The target is a HEPN domain-containing protein from Clostridia.

Target sequence: MDNLEVFKYRKDALFELIKEAFIEATKAHELLFKEPNGKQNEIIAALYLNKAISLMSAARSLYLSNYEILMRQEIENIFHTFNVFESEFLSNISTGHSHQWTDLEFLKFKESVETFIV

Starting minibinder sequence: MSEIFRIGDPHEVRKLKEYRDWLRSRGVPVDEDFEELLRELEEAAERGELDEERSEEEMRILEKFFRKVREALQ

Modelled complex:
């Protein structure tokens, strides 16, 4: 397998992990904000968020292991926006603050993924 | 967005400032009435005197600000 094929394979693997994480994060966000709900919905939303965290952690590990060939500012931005969204999501459900901030941070994460990977 | 936004916690004021700074970094003008409201909220937060209730005029200022933020995100 030549170097171009290795690069494409690793890039595709990274992008699939990020896309899967985006799907799970979207489920967490929709459940928290768009469903009539109580404590049960918050618990289930947190489980979807945890799946997204695991996928993003795997993506980050792959990215760092291949940094010389995969590094892009757009990918750094995806990791950054996800971290901010995660932090706000957890703060929101633990403190009961306004959902507005978590919604805005999700939109930033969504834009970072859709602008670059889609 | 029609949901009532409550400014009763210093975290909420800190987020408002972060988004104001973010708009400035993108070259989006921030209204002077919002800047004045934010300054008053920051001072109240420092004194521990932050109220959760907002007047109708304050709500209009905040709603206009959030509209700008959401437009910049699109």
């Amino acid at each position: 397998m030549d170097n171009l094929e290795v690069f494409k394979y690793r890039k595709d693997a990274l992008f699939e992990l990020i896309k899967e994480a985006f799907i799970e994060a979207t489920k967490a966000h929709e459940l928290l904000f768009k469903e009539p709900n109580g404590k049960q919905n918050e618990i289930i939303a947190a489980l979807y968020l945890n799946k997204a965290i695991s996928l993003m952690s795997a993506a980050r590990s792959l990215y760092l292991s291949n940094y010389e060939i995969l590094m892009r500012q757009e990918i750094e931005n995806i990791f950054h926006t996800f971290n901010v969204f995660e932090s706000e999501f957890l703060s929101n459900i633990s403190t009961g603050h306004s959902h507005q901030w978590t919604d805005l941070e999700f939109l930033k994460f969504k834009e970072s993924v859709e602008t670059f990977i889609v | 967005m029609s949901e009532i936004f409550r400014i009763g916690d210093p975290h909420e004021v800190r987020k408002l400032k972060e988004y104001r700074d973010w708009l400035r970094s993108r070259g989006v003008p921030v209204d002077e009435d919002f800047e004045e409201l934010l300054r008053e909220l920051e001072e109240a937060a420092e004194r521990g005197e932050l109220d959760e209730e907002r007047s109708e005029e304050e709500m209009r200022i905040l709603e206009k600000f959030f509209r700008k933020v959401r437009e910049a995100l699109q």

All structures and changes in binding described here are computed predictions, not measurements.

## Candidate 1: L73R

L73, in the binder's third helix, rests against the target's L107 and K108. The model predicts that L73R weakens the interface, and the starting sequence remains the working design. The variant has no reliable placement on the target. Arginine probably suits this site poorly because it brings a positive charge toward the target's K108 and gives up leucine's compact nonpolar surface.

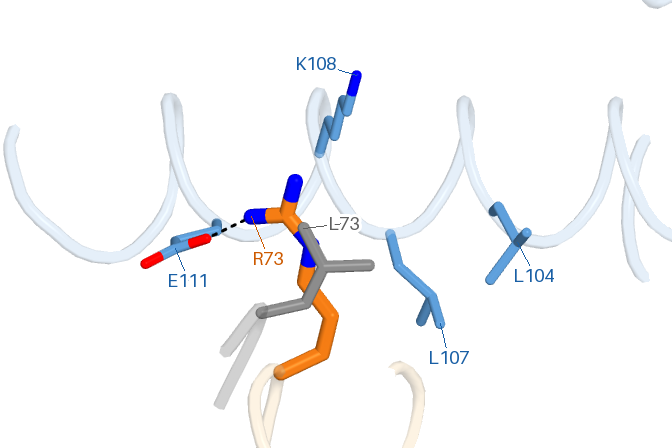
L73R beside target residues L104, L107, K108 and E111, with the old side chain in gray, the new one in orange and the target's residues in blue. In every panel, a dashed line is a polar contact in that particular model; the discussion ignores those that don't recur across predictions.

## Candidate 2: E12L

E12, in the binder's first helix, lies against the target's W101 and hydrogen-bonds to it. When E12L is introduced, the predicted complex is weaker, so the substitution is set aside. No binding geometry emerges with confidence. Leucine could cover part of a tryptophan ring but cannot accept a hydrogen bond, which suggests that this position favors a polar side chain.

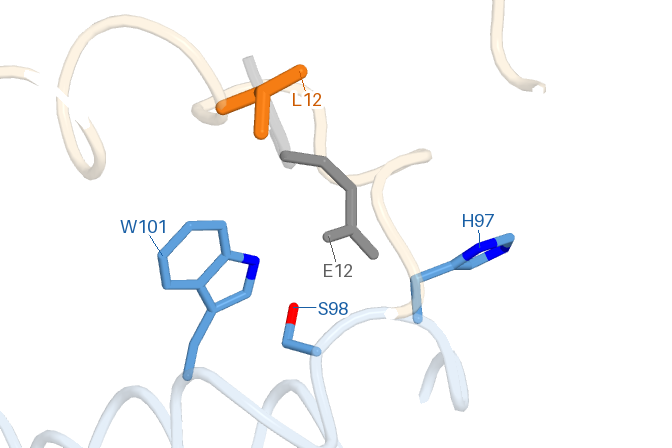
E12L with target residues H97, S98 and W101.

## Candidate 3: R70Q

Consider R70Q, in the binder's third helix, where the arginine forms a salt bridge with the target's D103, hydrogen-bonds to its Q100 and leans on its L104. Relative to the working design, predicted affinity is lowered, and R70 stays. The variant's position on the target is uncertain. Glutamine can still form hydrogen bonds, but it is shorter and neutral, so losing the charge pairing with D103 is a plausible cause.

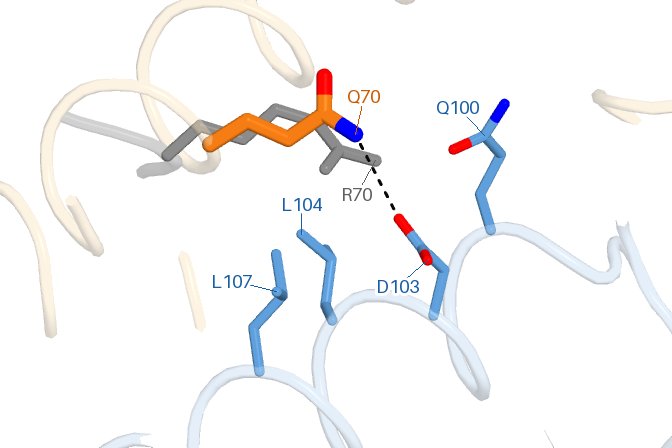
R70Q with target residues Q100, D103, L104 and L107.

## Candidate 4: K15I

K15, in the binder's first helix, forms salt bridges with the target's E88 and E105 and lies along its W101. Put simply, K15I is expected to make the binder hold the target less tightly, and it is not kept. The model cannot place this variant convincingly. Isoleucine offers a nonpolar surface to the tryptophan but no charge to the glutamates, which probably accounts for the decline.

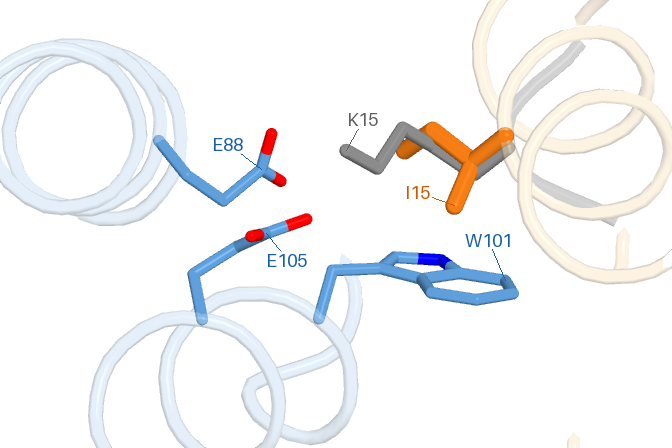
K15I, laid onto the earlier design's pose, with target residues E88, W101 and E105.

## Candidate 5: E18A

The binder's E18 sits in the first helix and makes no consistent contact with the target. According to the model, E18A weakens the interface, so the glutamate is retained. The bound arrangement becomes uncertain, and the contacts do not explain why.

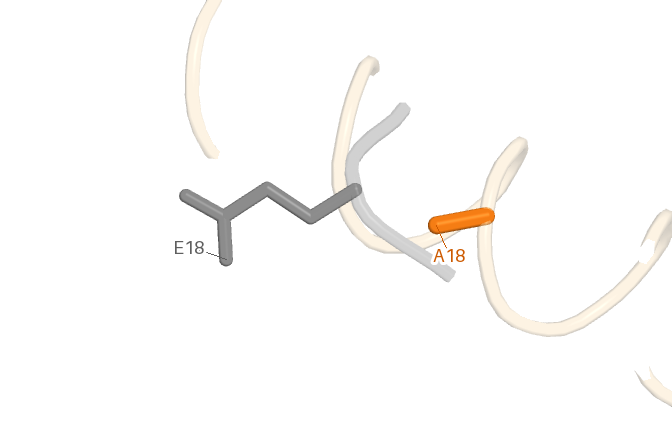
E18A, with no target residue close enough to be drawn.

## Candidate 6: K15A

K15A shortens the binder lysine that reaches the target's E88, E105 and W101 to a methyl group. With this substitution the computed complex is weaker, and the working design is unchanged. Again there is no dependable bound structure. Since a bulky nonpolar residue and a small one both fare worse here, the likely common cause is the missing positive charge beside the target's acidic residues.

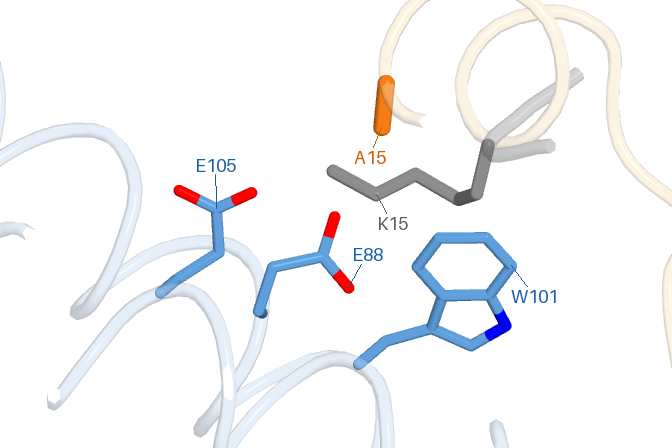
K15A with target residues E88, W101 and E105.

## Candidate 7: D9T

Consider D9T, in the loop before the binder's first helix, where the aspartate touches and hydrogen-bonds to the target's H97. Predicted affinity is neither clearly raised nor lowered, and D9 stays.

T9 has no lasting contact with the target. The binder's F5 and I7 now meet the target's L104 and W101, respectively. Meanwhile, the binder's E12 loses its hydrogen bond to W101, its W22 leaves the target's K108, and its F66 leaves the target's Q100. These gains and losses may roughly cancel.

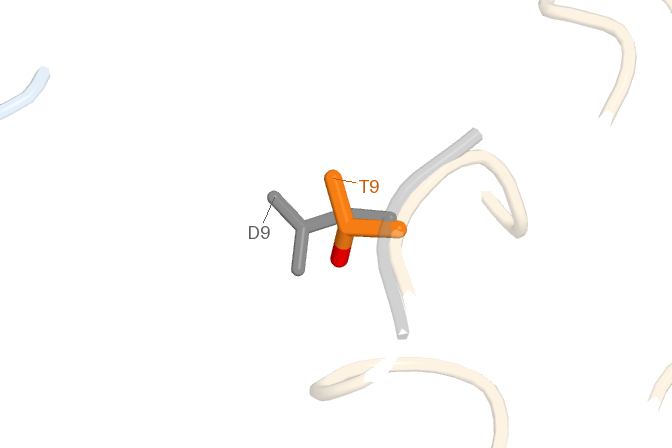
D9T, with the old binder laid onto the new pose and no target residue close enough to be drawn.

## Candidate 8: V69E

V69, in the binder's third helix, sits against the target's L104. V69E is predicted to make the binder grip the target less tightly, and it is not adopted. The calculation settles on no convincing complex. A carboxylate pressed against leucine would give up water without gaining a polar partner, so the position probably needs to stay nonpolar.

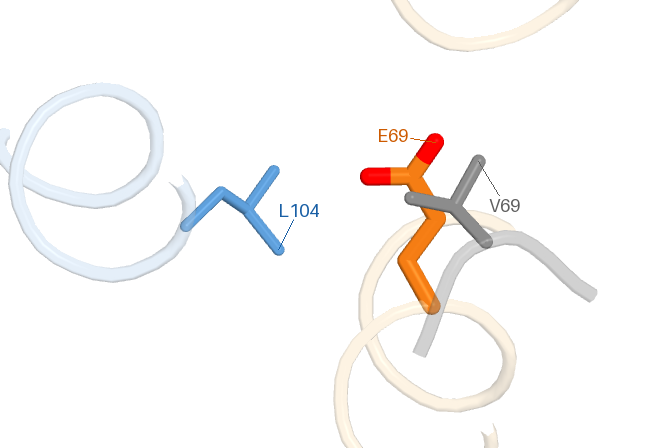
V69E with target residue L104.

## Candidate 9: E57K

E57K reverses the charge of a residue in the binder's third helix that has no regular contact with the target. The model finds the interface about as strong as before, and E57 is retained. K57 also stays clear of the target, which likely explains the tolerance. The binder's K15 loses its salt bridge with the target's E88 in this structure, suggesting that this particular pairing can lapse at little cost.

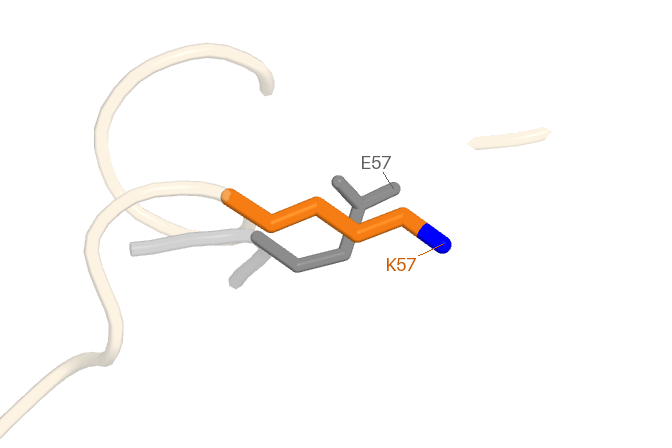
E57K, with no target residue close enough to be drawn.

## Candidate 10: F66K

F66, in the binder's third helix, lies against the target's Q100, W101 and L104. When F66K is introduced, the predicted complex is essentially no different in strength, so F66 remains.

K66 still touches Q100 and W101 but not L104. Elsewhere, the binder's W22 loses contact with the target's K108, and the binder's R70 no longer hydrogen-bonds to Q100. The hydrocarbon portion of lysine may stand in for part of the ring while its charged tip stays in water.

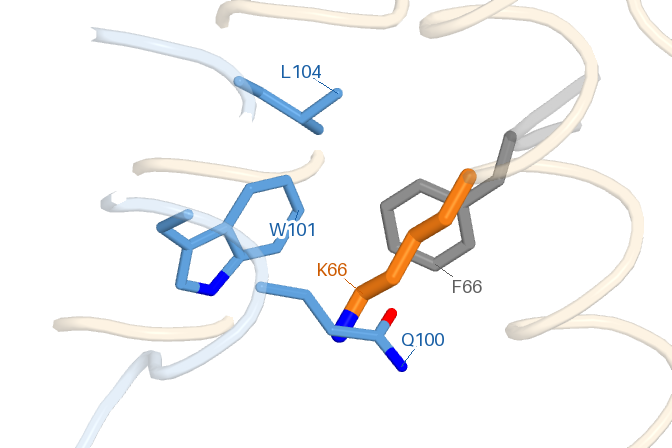
F66K with target residues Q100, W101 and L104.

## Candidate 11: Y19F

Consider Y19F, which removes a hydroxyl group from the binder's first helix. The tyrosine contacts the target's W101, L104 and K108 and hydrogen-bonds to its E105. Predicted affinity is raised, and this candidate becomes the working design.

F19 keeps the ring contacts and now rests against E105 without a hydrogen bond. The binder's I7 gains contact with W101, while its F66 parts from the target's Q100. The ring thus appears to be the useful part of the side chain, and the hydroxyl's bond may not have repaid the cost of removing it from water.

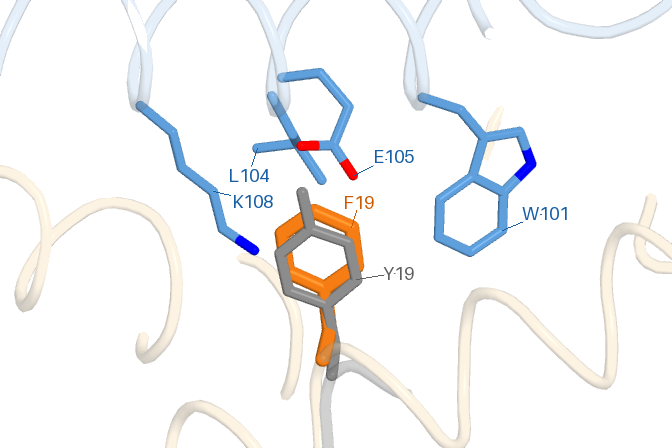
Y19F with target residues W101, L104, E105 and K108.

## Candidate 12: W22L

W22, further along the binder's first helix, leans on the target's K108. In the prediction, W22L makes the binder hold the target more tightly, and it joins Y19F in the working design. L22 makes no persistent contact with the target, so direct contacts do not explain the gain. A smaller side chain that favors helices might let the neighboring residues settle better, but this is conjecture.

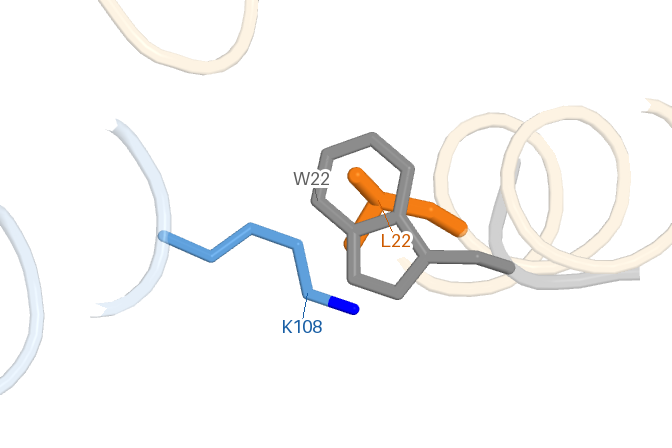
W22L with target residue K108.

## Candidate 13: I4D

In the working design, I4 of the binder's N-terminal loop touches the target's Q100 and makes a backbone hydrogen bond to its S98. The model predicts that I4D leaves the strength of the interface about the same, and it is not carried forward. D4 only grazes the target's S98, H99 and Q100. The isoleucine's contacts therefore seem to contribute little, as might be expected near a chain end.

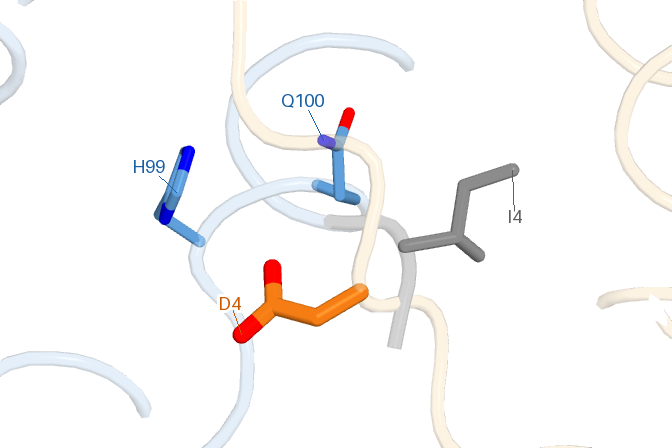
I4D with target residues H99 and Q100.

## Candidate 14: F19S

The binder's F19 lies among the target's W101, L104, E105 and K108. When F19S is introduced, the predicted complex is far weaker, and F19 stays. The variant cannot be positioned on the target with confidence. Serine is much too small to cover the surface that tyrosine and phenylalanine both occupy. Together with Y19F, this suggests that a large hydrophobic ring here anchors the interface, and that a hydroxyl alone is no replacement.

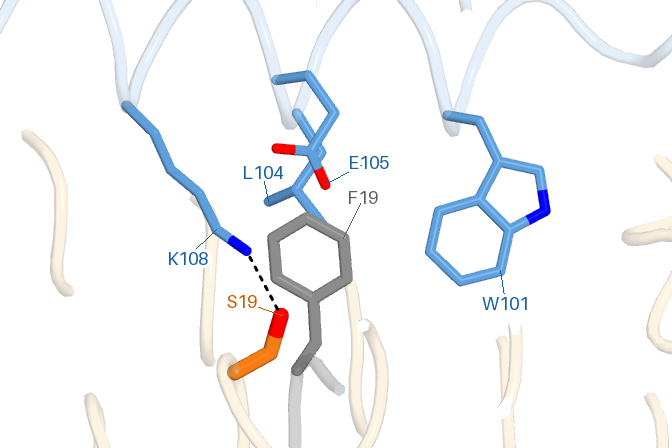
F19S with target residues W101, L104, E105 and K108.

## Candidate 15: E12D

Consider E12D, which shortens an acidic side chain in the binder's first helix. In the current working design, E12 touches the target's W101 but no longer hydrogen-bonds to it. Predicted affinity is raised, and the substitution is carried forward with Y19F and W22L.

D12 restores the hydrogen bond to W101. The binder's R6 also gains a backbone hydrogen bond to the target's Q100, while its I4 and K15 stop packing against Q100 and the target's E88, respectively. The shorter, less flexible side chain may hold its carboxylate in a better position for the indole NH. This reading also fits the decline with leucine, which has no acceptor.

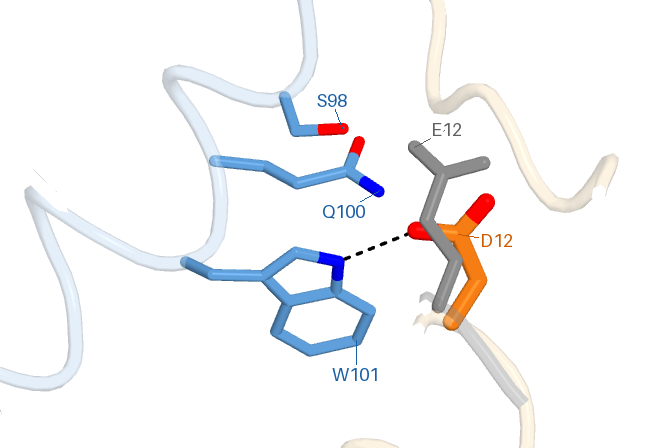
E12D with target residues S98, Q100 and W101.

## Candidate 16: F5Y

F5, in the binder's N-terminal loop, now rests on the target's Q100. With F5Y, the binder is expected to hold the target about as tightly as before, so F5 is retained. Y5 makes the same contact with Q100, and its added hydroxyl probably just faces water.

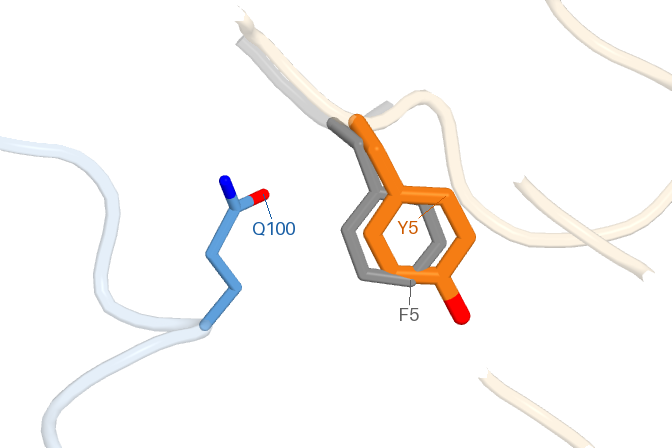
F5Y with target residue Q100.

## Candidate 17: V69I

V69I adds a carbon to the binder valine that contacts the target's L104. The model predicts an interface of about the same strength, and V69 stays. I69 meets L104 as valine does. Taken with V69E, this suggests that nonpolar character matters more here than a small difference in size.

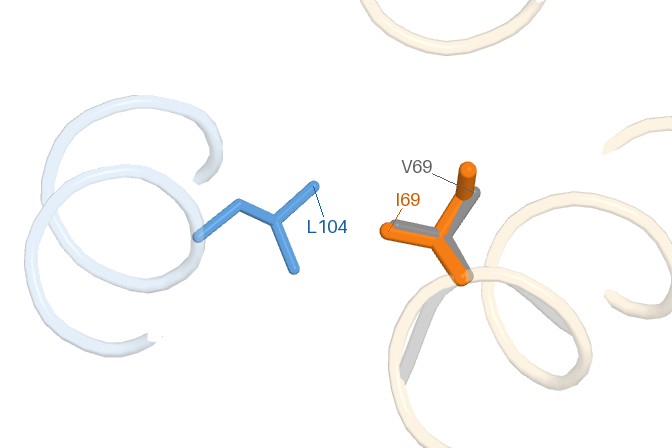
V69I with target residue L104.

## The resulting design

The best design overall is candidate 15, which combines E12D, Y19F and W22L. Its predicted binding is far better than that of the starting design, and its interface is modelled with confidence.

Final sequence: MSEIFRIGDPHDVRKLKEFRDLLRSRGVPVDEDFEELLRELEEAAERGELDEERSEEEMRILEKFFRKVREALQ

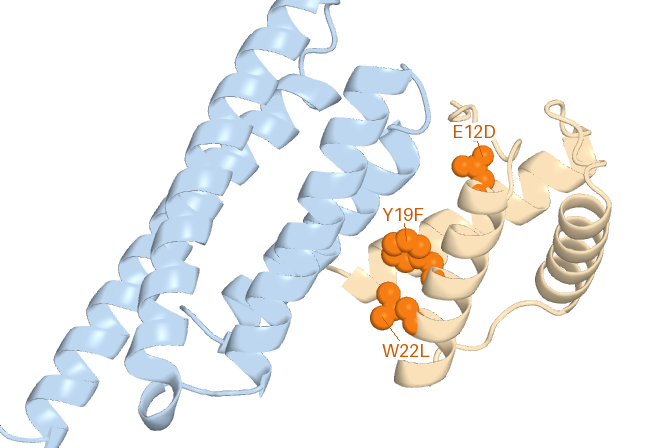
The whole final complex, with the target in pale blue, the binder in pale orange and the side chains that differ from the start as orange spheres.

## What the target favors

The predictions favor a binder that covers the target's helical surface around W101 and L104 with nonpolar side chains. Binder position 19 appears central and prefers phenylalanine to tyrosine. Position 69 accepts valine or isoleucine against the target's L104, and leucine at 73 suits the target's L107 and K108. The binder's I7, L16 and F66 also meet W101, although position 66 tolerates lysine. Leucine is preferred to tryptophan at 22, despite making no steady contact.

Around this patch, the predictions favor matched polar groups: aspartate at binder position 12 for the target's W101, lysine at 15 for its E88 and E105, and arginine at 70 for its D103. The final model also pairs the binder's H11 with the target's E88 and the binder's R26 with the target's E111, though neither position is tested. Binder positions 4, 5, 9 and 57 tolerate the substitutions tried.

The changes to avoid, on these predictions, are a small polar residue at binder position 19, an acid at 69, arginine at 73, leucine at 12, and loss of the positive charge at 15 or 70. Glutamate is also favored over alanine at 18, for reasons that remain unclear, since in the final model it lies near the like charge of the target's E105.